Minibinder mutations against a Bacteroidaceae plasmid stabilization protein

The target is a plasmid stabilization protein from Bacteroidaceae.

Target sequence: MEVIWTQEAERQLLVLAEYYRQSAGSVTASGIIQRILDAVACLADSPHVGQYLVRRGQAYRAVMVPAYGRVIYRIVGNKVVIVAVWDCRRDSSDSFKGA

Starting binder sequence: SIFTIKEVVKFAIFVIGYKEAKKNGLLTTEEDLKEVFKIYDELYQEAIKGKNLSIKELVKIGQESFAEAFKRFKKLIGLN

The predicted pose of the binder on its target:
């Protein structure tokens, strides 16, 4: 399947990366980007592995990226649409506002 | 807008590099940022052209492309 990102999901990824760049440096931030994107790339082959999630009457799926957070996505036709990247330290309910 | 994984890596690695340079007092103007991004984008696109690359390889190419773009930018403005 094809994996695509919404603008809001990209923005959230960059917010997370900046948090780690400031707290732990650029190498760590790049490593976190790599780990999150590796988890996302795996969804192309196994899109239904994510935990089922409903918010405001809409169905989503989520995969955990250990130590960093969750990737929130939908399956739309032959596409996996990444709609949010939640930090494990943030209120998970707010990550859908931009999608 | 929607983005592919290759585009997400390109923008994320650039932002990480740009913010670190800005912390050190460089790339503080929009004009300098645009110049470095232009060089970076061309290097990144050429390096990934026609290849089936892992995320790790894309991140490494992004890091290398930023380093080279920044080096050329510094040379352009008279720094080493």
């Amino acid at each position: 399947m094809e994996v695509i990102w919404t603008q809001e999901a990209e923005r959230q990824l960059l917010v997370l990366a900046e948090y780690y760049r400031q707290s732990a440096g650029s190498v760590t931030a790049s490593g976190i980007i790599q780990r999150i994107l590796d988890a996302v790339a795996c969804l192309a082959d196994s899109p239904h592995v994510g935990q089922y999630l409903v918010r405001r009457g809409q169905a989503y799926r989520a995969v955990m990226v250990p130590a960093y957070g969750r990737v929130i996505y939908r399956i739309v036709g032959n596409k996996v649409v990444i709609v949010a990247v939640w930090d494990c330290r943030r209120d998970s309910s707010d990550s859908f506002k931009g999608a | 807008s929607i983005f592919t994984i290759k585009e997400v890596v390109k923008f994320a690695i650039f932002v990480i590099g740009y913010k670190e340079a800005k912390k050190n007092g460089l790339l503080t103007t929009e004009e300098d940022l645009k110049e470095v991004f232009k060089i970076y984008d061309e290097l990144y696109q050429e390096a990934i052209k026609g290849k089936n690359l892992s995320i790790k390889e894309l991140v490494k190419i992004g890091q290398e492309s930023f380093a080279e773009a920044f080096k050329r930018f510094k040379k352009l403005i008279g720094l080493n």

All structures and outcomes described here are computed predictions, and none has been measured in an experiment.

1. Phe73Met, in helix 3 of the binder, is predicted to boost binding over the starting design. Neither the phenylalanine nor the methionine keeps a lasting contact with the target, so the interface does not explain the gain. The more flexible side chain may fit better within the binder itself. Met73 is carried forward.

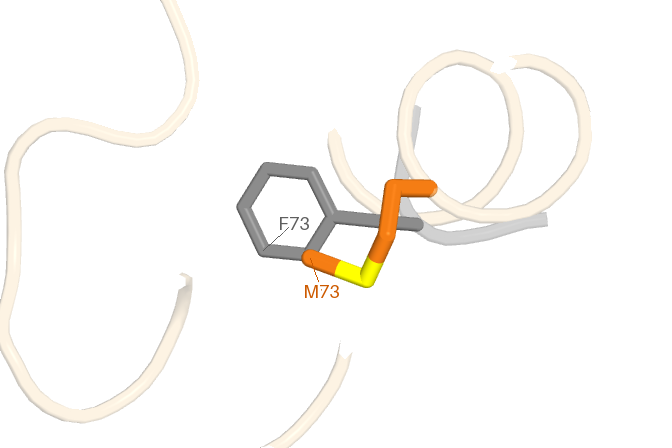
Phe73Met, with the old side chain in gray and the new one in orange; target residues, blue in close-ups, are too distant to appear here. Only one of the repeated predictions is pictured each time, with dashes for its possible hydrogen bonds; the description keeps to bonds found in a majority of the models.

2. With Ile13Val, in binder helix 1, predicted affinity falls below that of the best design so far. Ile13 only grazes target Ser30, and valine, a carbon shorter, no longer reaches the target reliably. Binder Val59 also loses its contact with target Gln34, which suggests that the isoleucine helps position helix 3. Ile13 stays.

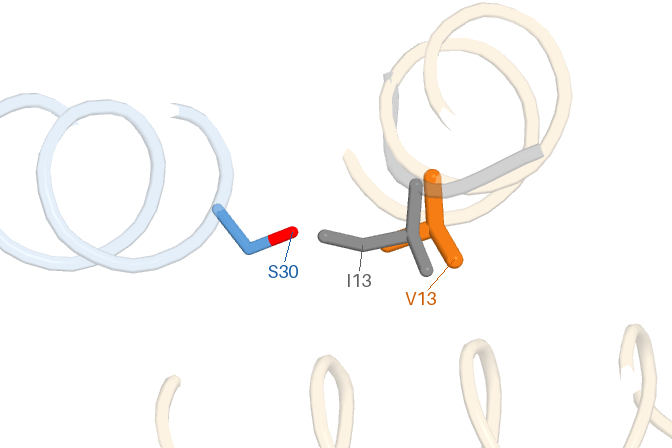
Ile13Val beside target Ser30.

3. Phe3Trp, in the binder's N-terminal loop, brings a large predicted loss. Phe3 forms a backbone-to-backbone hydrogen bond with Trp5 in a target strand and rests against target Gln7 and Glu10. The tryptophan design cannot be placed on the target with confidence, so its contacts are unknown. The fused rings may be too bulky for this site, and the mutation is dropped.

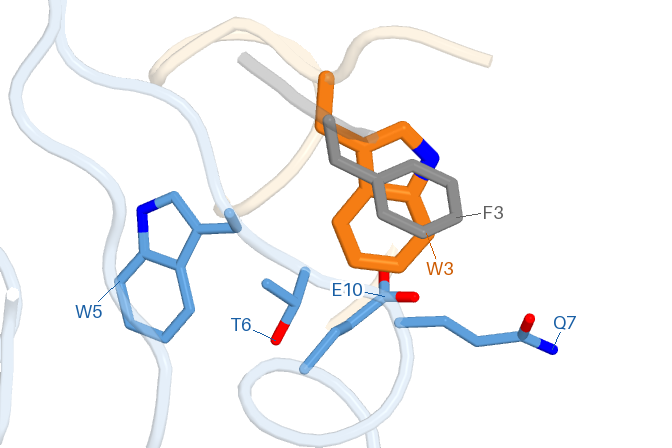
Phe3Trp, laid onto the earlier design's pose, with target Trp5, Thr6, Gln7 and Glu10.

4. The design carrying Phe3Tyr, at the same loop position, is predicted to bind more weakly. Tyrosine keeps the backbone hydrogen bond to target Trp5 and the packing against target Gln7 and Glu10. The only chemical difference is a hydroxyl on the ring, and the contacts do not reveal why it should cost anything. Phe3 is retained.

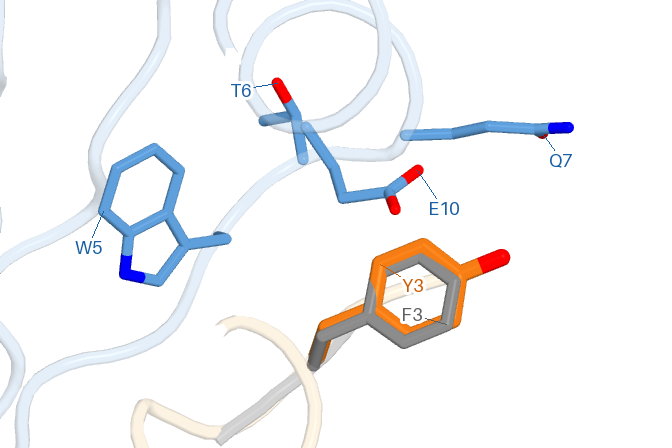
Phe3Tyr with target Trp5, Thr6, Gln7 and Glu10.

5. Ile2Lys, also in the N-terminal loop, is predicted to be damaging. Both side chains lie against target Ile4, so the contact survives but changes in character. A branched hydrocarbon is probably a better partner for this nonpolar strand residue than a flexible chain ending in a charge. The binder keeps Ile2.

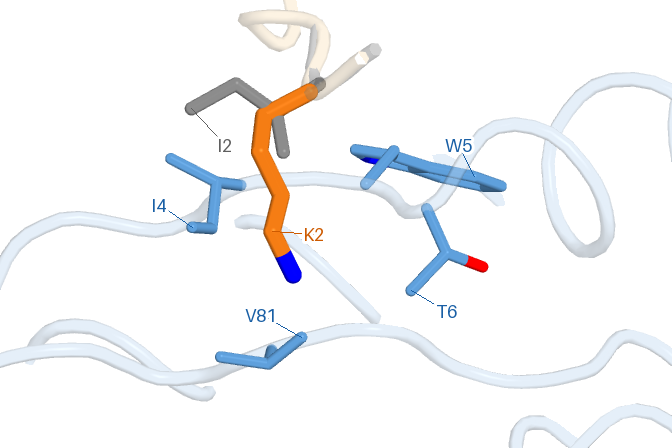
Ile2Lys with target Ile4, Trp5, Thr6 and Val81.

6. Predicted affinity rises sharply with Lys19Gly, in helix 1. Lys19 lies against target Arg21, pairing two positively charged residues, whereas glycine only brushes target Glu18 and Arg21. Binder Lys23 also ceases to sit near that arginine. Elsewhere, binder Val15 gains packing against target Glu18, and binder Gln63 gains a hydrogen bond to target Ser30. Relief of both charge repulsion and crowding plausibly lets the binder settle closer, outweighing glycine's usual cost in a helix. Gly19 joins Met73 in the best design so far.

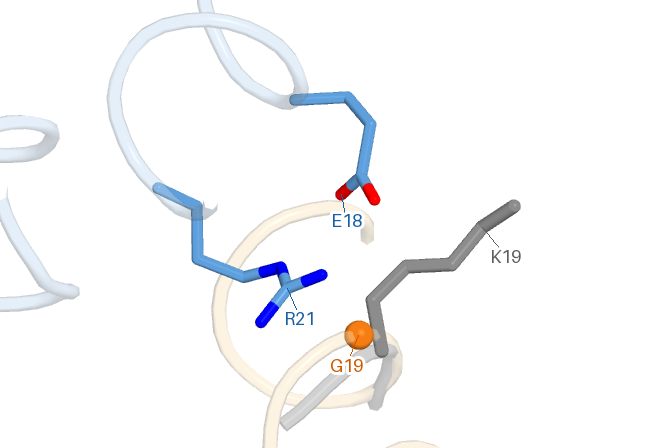
Lys19Gly next to target Glu18 and Arg21.

7. Phe11His, in helix 1, gives a predicted gain. In the best design so far, Phe11 leans on target Leu14. Histidine preserves that contact while packing against and hydrogen bonding to target Glu10, which binder Val8 now touches as well. A polar ring seems well suited to this boundary between a hydrophobic side chain and a carboxylate. His11 is carried forward with Gly19 and Met73.

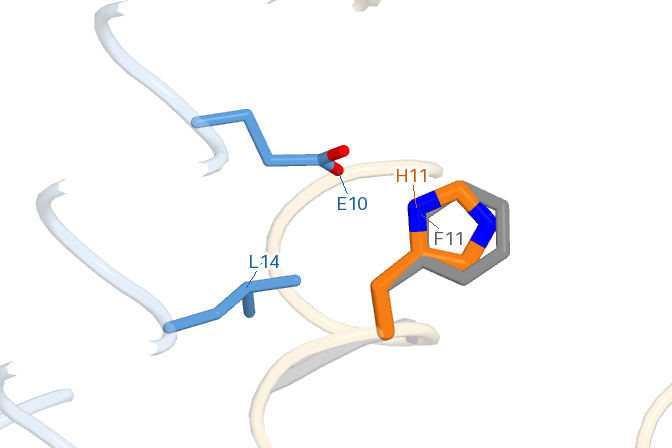
Phe11His with target Glu10 and Leu14.

8. Ala12Tyr, in helix 1, leaves predicted affinity about level. Alanine makes only glancing contact with target Leu14, Ala17 and Ile33. Tyrosine lies against target Ser30, Ile33 and Leu37 and hydrogen bonds to the Ser30 backbone. However, binder Ile5 trades target Val3 and Ala41 for Leu37, and binder Val9 loses its hold on Leu37. The new contacts appear to be offset by the displaced ones, and Ala12 stays.

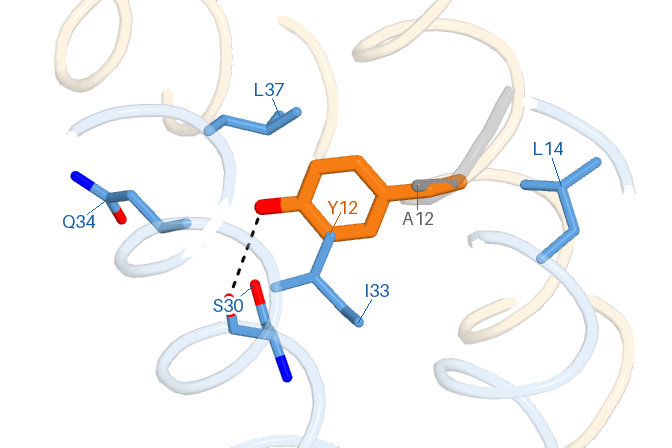
Ala12Tyr among target Leu14, Ser30, Ile33, Gln34 and Leu37.

9. Ile5Leu, near the start of helix 1, is predicted to be tolerated, with no clear change in binding. Isoleucine touches target Val3 and Ala41, and leucine extends this to target Trp5 and Val40. The two isomers are similarly hydrophobic, and covering more of this nonpolar patch brings no evident benefit. Leucine is not adopted.

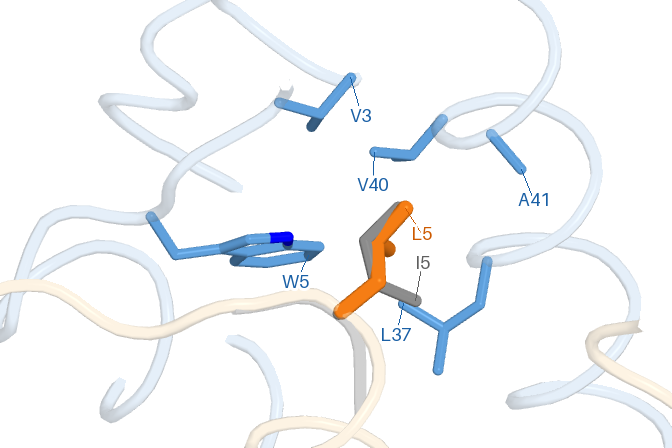
Ile5Leu with target Val3, Trp5, Leu37, Val40 and Ala41.

10. The Ile5Ser design is predicted to bind about as tightly as the best design so far. Serine gives up the packing against target Val3 and Ala41 and instead hydrogen bonds to target Trp5, while binder Ala12 settles against target Ile33. These additions may compensate for the lost nonpolar contact. Ile5 remains.

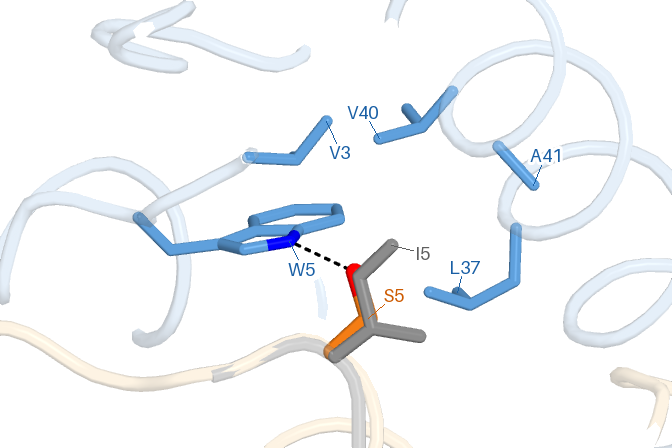
Ile5Ser near target Val3, Trp5, Leu37, Val40 and Ala41.

11. Phe3Tyr, now made in a binder that carries Gly19 and His11, has little effect on predicted affinity. As in design 4, tyrosine retains the backbone bond to target Trp5 and the contacts with target Gln7 and Glu10. The earlier penalty may depend on the rest of the binder, although the local contacts do not explain the difference. Phe3 stays.

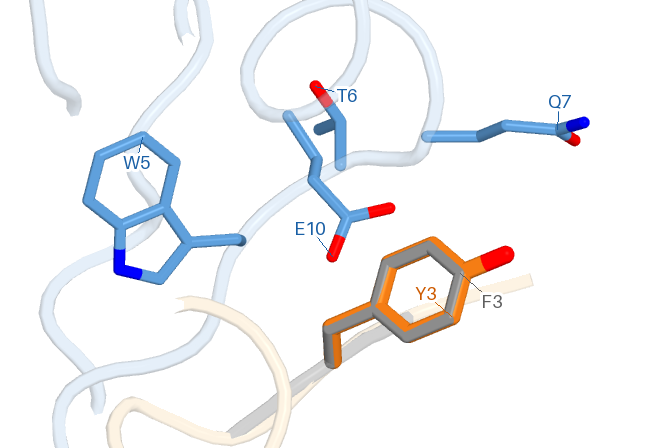
Phe3Tyr alongside target Trp5, Thr6, Gln7 and Glu10.

12. Glu20Gln, in helix 1, is predicted to be neutral for binding. Glutamate rests against target Arg21 and Ser26 and forms a salt bridge with the arginine. The uncharged glutamine hydrogen bonds to both residues instead. Those bonds can apparently stand in for the charge pair, but they offer no advantage, so Glu20 is kept.

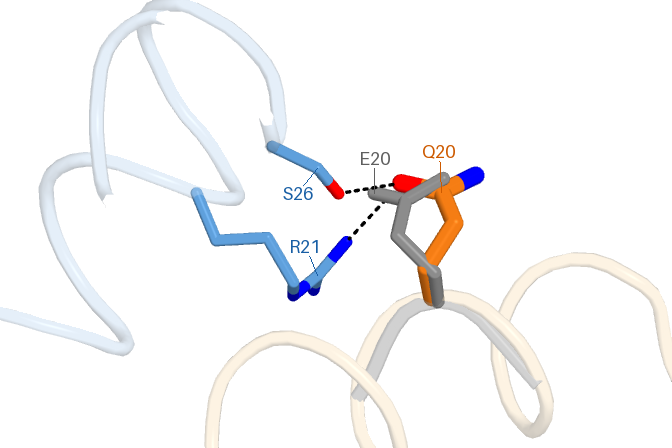
Glu20Gln with target Arg21 and Ser26.

13. Predicted affinity holds steady with Ile5Thr. Like serine, threonine exchanges the contacts with target Val3 and Ala41 for a hydrogen bond to target Trp5. Binder Val8 also comes away from target Leu37. A small hydroxyl-bearing residue again seems an adequate substitute at this end of helix 1, and the mutation is not carried forward.

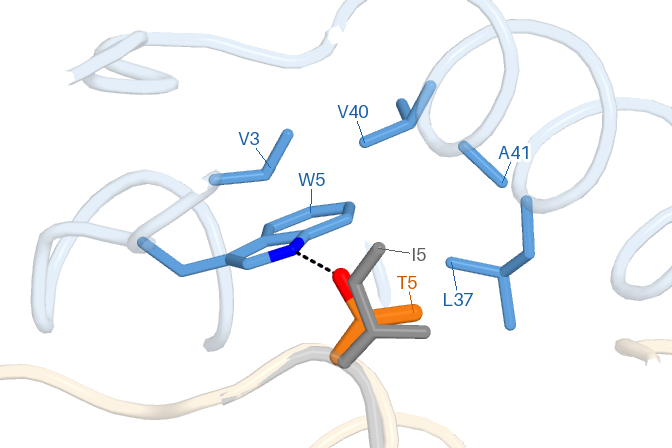
Ile5Thr beside target Val3, Trp5, Leu37, Val40 and Ala41.

14. Val8Thr, a turn further along helix 1, yields neither a predicted gain nor a loss. Valine contacts target Trp5, Glu10 and Leu37. Threonine, similar in shape, stays against Trp5 and hydrogen bonds to Glu10 but leaves Leu37. Binder Ile5 picks up target Val40, and binder Ala12 picks up target Ile33. The changes seem to balance on this partly polar surface, and Val8 remains.

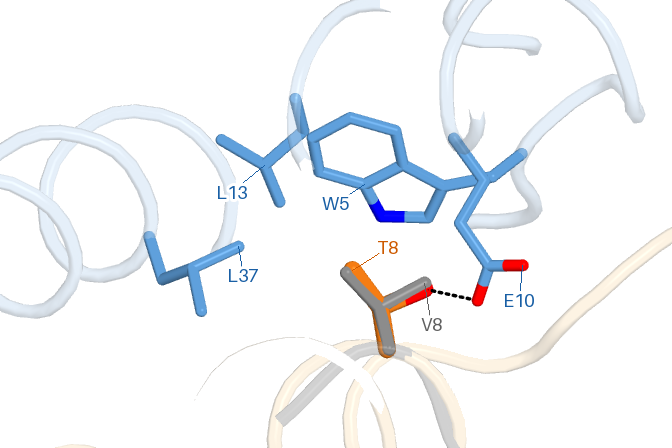
Val8Thr with target Trp5, Glu10, Leu13 and Leu37.

15. Ile16Phe, in helix 1, is predicted to diminish binding greatly. Isoleucine nestles among target Ala17, Arg21, Ser26, Ala29 and Ser30. Phenylalanine keeps most of these, exchanging Ser26 for Ile33, but its neighbors suffer. Binder His11, Val15 and Glu20 lose their packing against target Leu14, Glu18 and Ser26, respectively. The ring is probably too large for the site and shifts the surrounding helix off the target. Ile16 is retained.

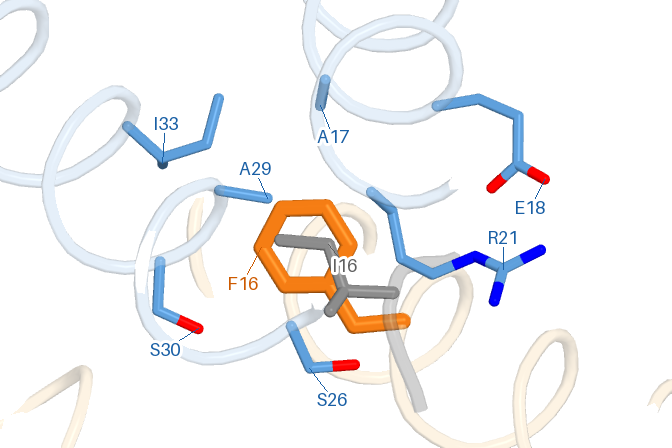
Ile16Phe among target Ala17, Glu18, Arg21, Ser26, Ala29, Ser30 and Ile33.

16. With Glu7Gln, in helix 1, predicted binding is essentially unchanged. Either side chain makes only marginal contact with target Glu10. Removing a negative charge near a glutamate could relieve repulsion, but this pair is probably too loosely associated for it to matter. Glu7 stays.

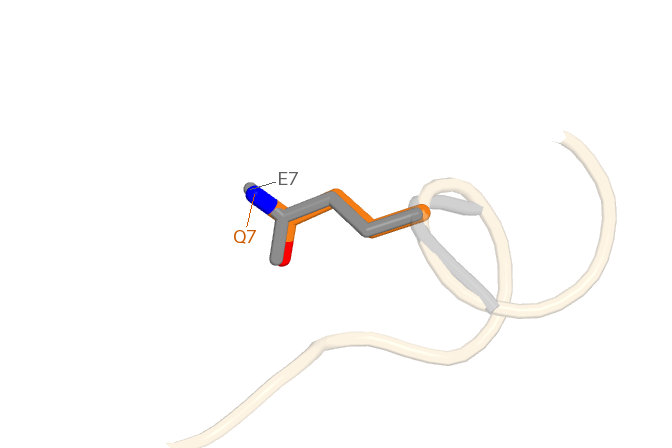
Glu7Gln, with no target residue near enough to be drawn.

17. Ile5Met is predicted to be tolerated without improving binding. The long, flexible methionine keeps the contacts with target Val3 and Ala41 and also reaches target Trp5, Leu37 and Val40. Taken with leucine, serine and threonine, this suggests that the extent of packing at binder position 5 has little influence on predicted affinity. Isoleucine is left in place.

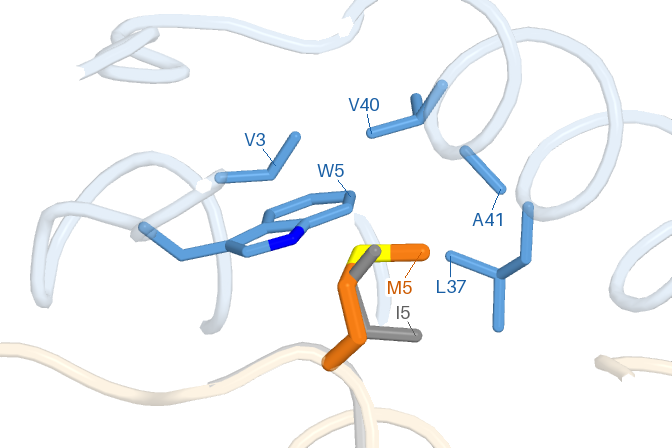
Ile5Met with target Val3, Trp5, Leu37, Val40 and Ala41.

18. The Glu20Asp design roughly matches the best design so far in predicted affinity. Although a carbon shorter, aspartate preserves the salt bridge and packing with target Arg21, and it hydrogen bonds to target Ser26 where glutamate simply rests against it. The arginine's flexibility may accommodate either length. Glu20 is kept.

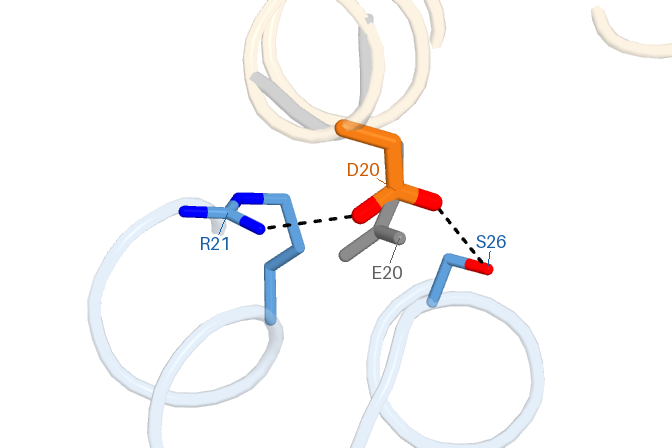
Glu20Asp next to target Arg21 and Ser26.

19. Gly19Leu, in helix 1, produces a predicted loss. Leucine presses against target Glu18 and Arg21, which glycine scarcely reaches. Binder Val15 loses target Glu18, and binder Glu20 loses its packing against target Arg21 and Ser26, though it gains a hydrogen bond to the serine. Since leucine is uncharged and favors helices, bulk itself appears to be a drawback here, as it may be for lysine. Gly19 stays.

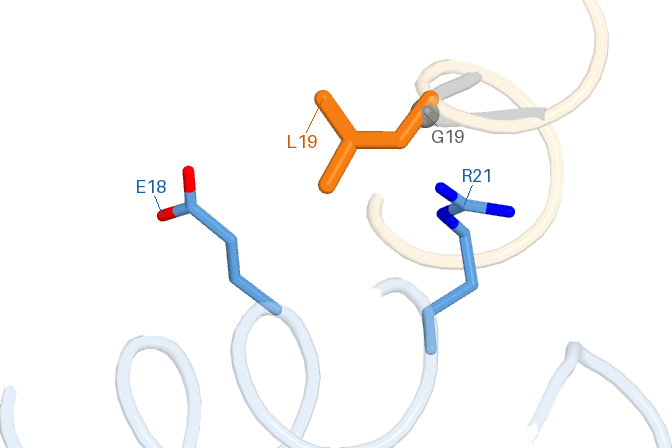
Gly19Leu with target Glu18 and Arg21.

The best design overall is design 7, which combines Phe73Met, Lys19Gly and Phe11His. It is predicted to bind much more tightly than the starting design, and its interface is modelled with confidence.

Final binder sequence: SIFTIKEVVKHAIFVIGYGEAKKNGLLTTEEDLKEVFKIYDELYQEAIKGKNLSIKELVKIGQESFAEAFKRMKKLIGLN

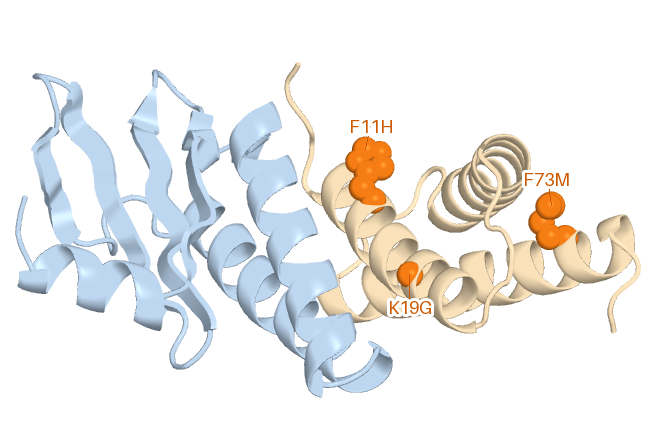
The whole final complex, with the target in pale blue, the binder in pale orange and the side chains that differ from the start as orange spheres.

Against this target, the predictions favor a binder whose N-terminal loop pairs with the target backbone, through binder Ser1 and Phe3 bonding to target Gln7 and Trp5. Position 2 does better with nonpolar isoleucine than with lysine against target Ile4. Phenylalanine is the safest choice at position 3, where tyrosine is at best neutral and tryptophan is strongly disfavored.

Helix 1 supplies most of the modelled interface. The predictions favor histidine at position 11, where it serves both target Glu10 and Leu14, isoleucine over valine at 13, and isoleucine over the bulkier phenylalanine at 16. Opposite target Arg21, they favor glycine at 19, avoiding both bulk and positive charge, and accept glutamate, aspartate or glutamine as a polar partner at 20. In helix 3, binder Ile55, Lys56 and Val59 gather around target Gln34, and binder Gln63 bonds to target Ser30, though none of these is varied. Met73 is favored without any steady target contact.

Binder positions 5, 7, 8 and 12 accept the substitutions tried with no predicted gain, even when the new side chain touches more of the target. Above all, the predictions argue against added bulk at positions 3, 16 and 19; at the last two, it costs neighboring binder residues their own contacts with the target.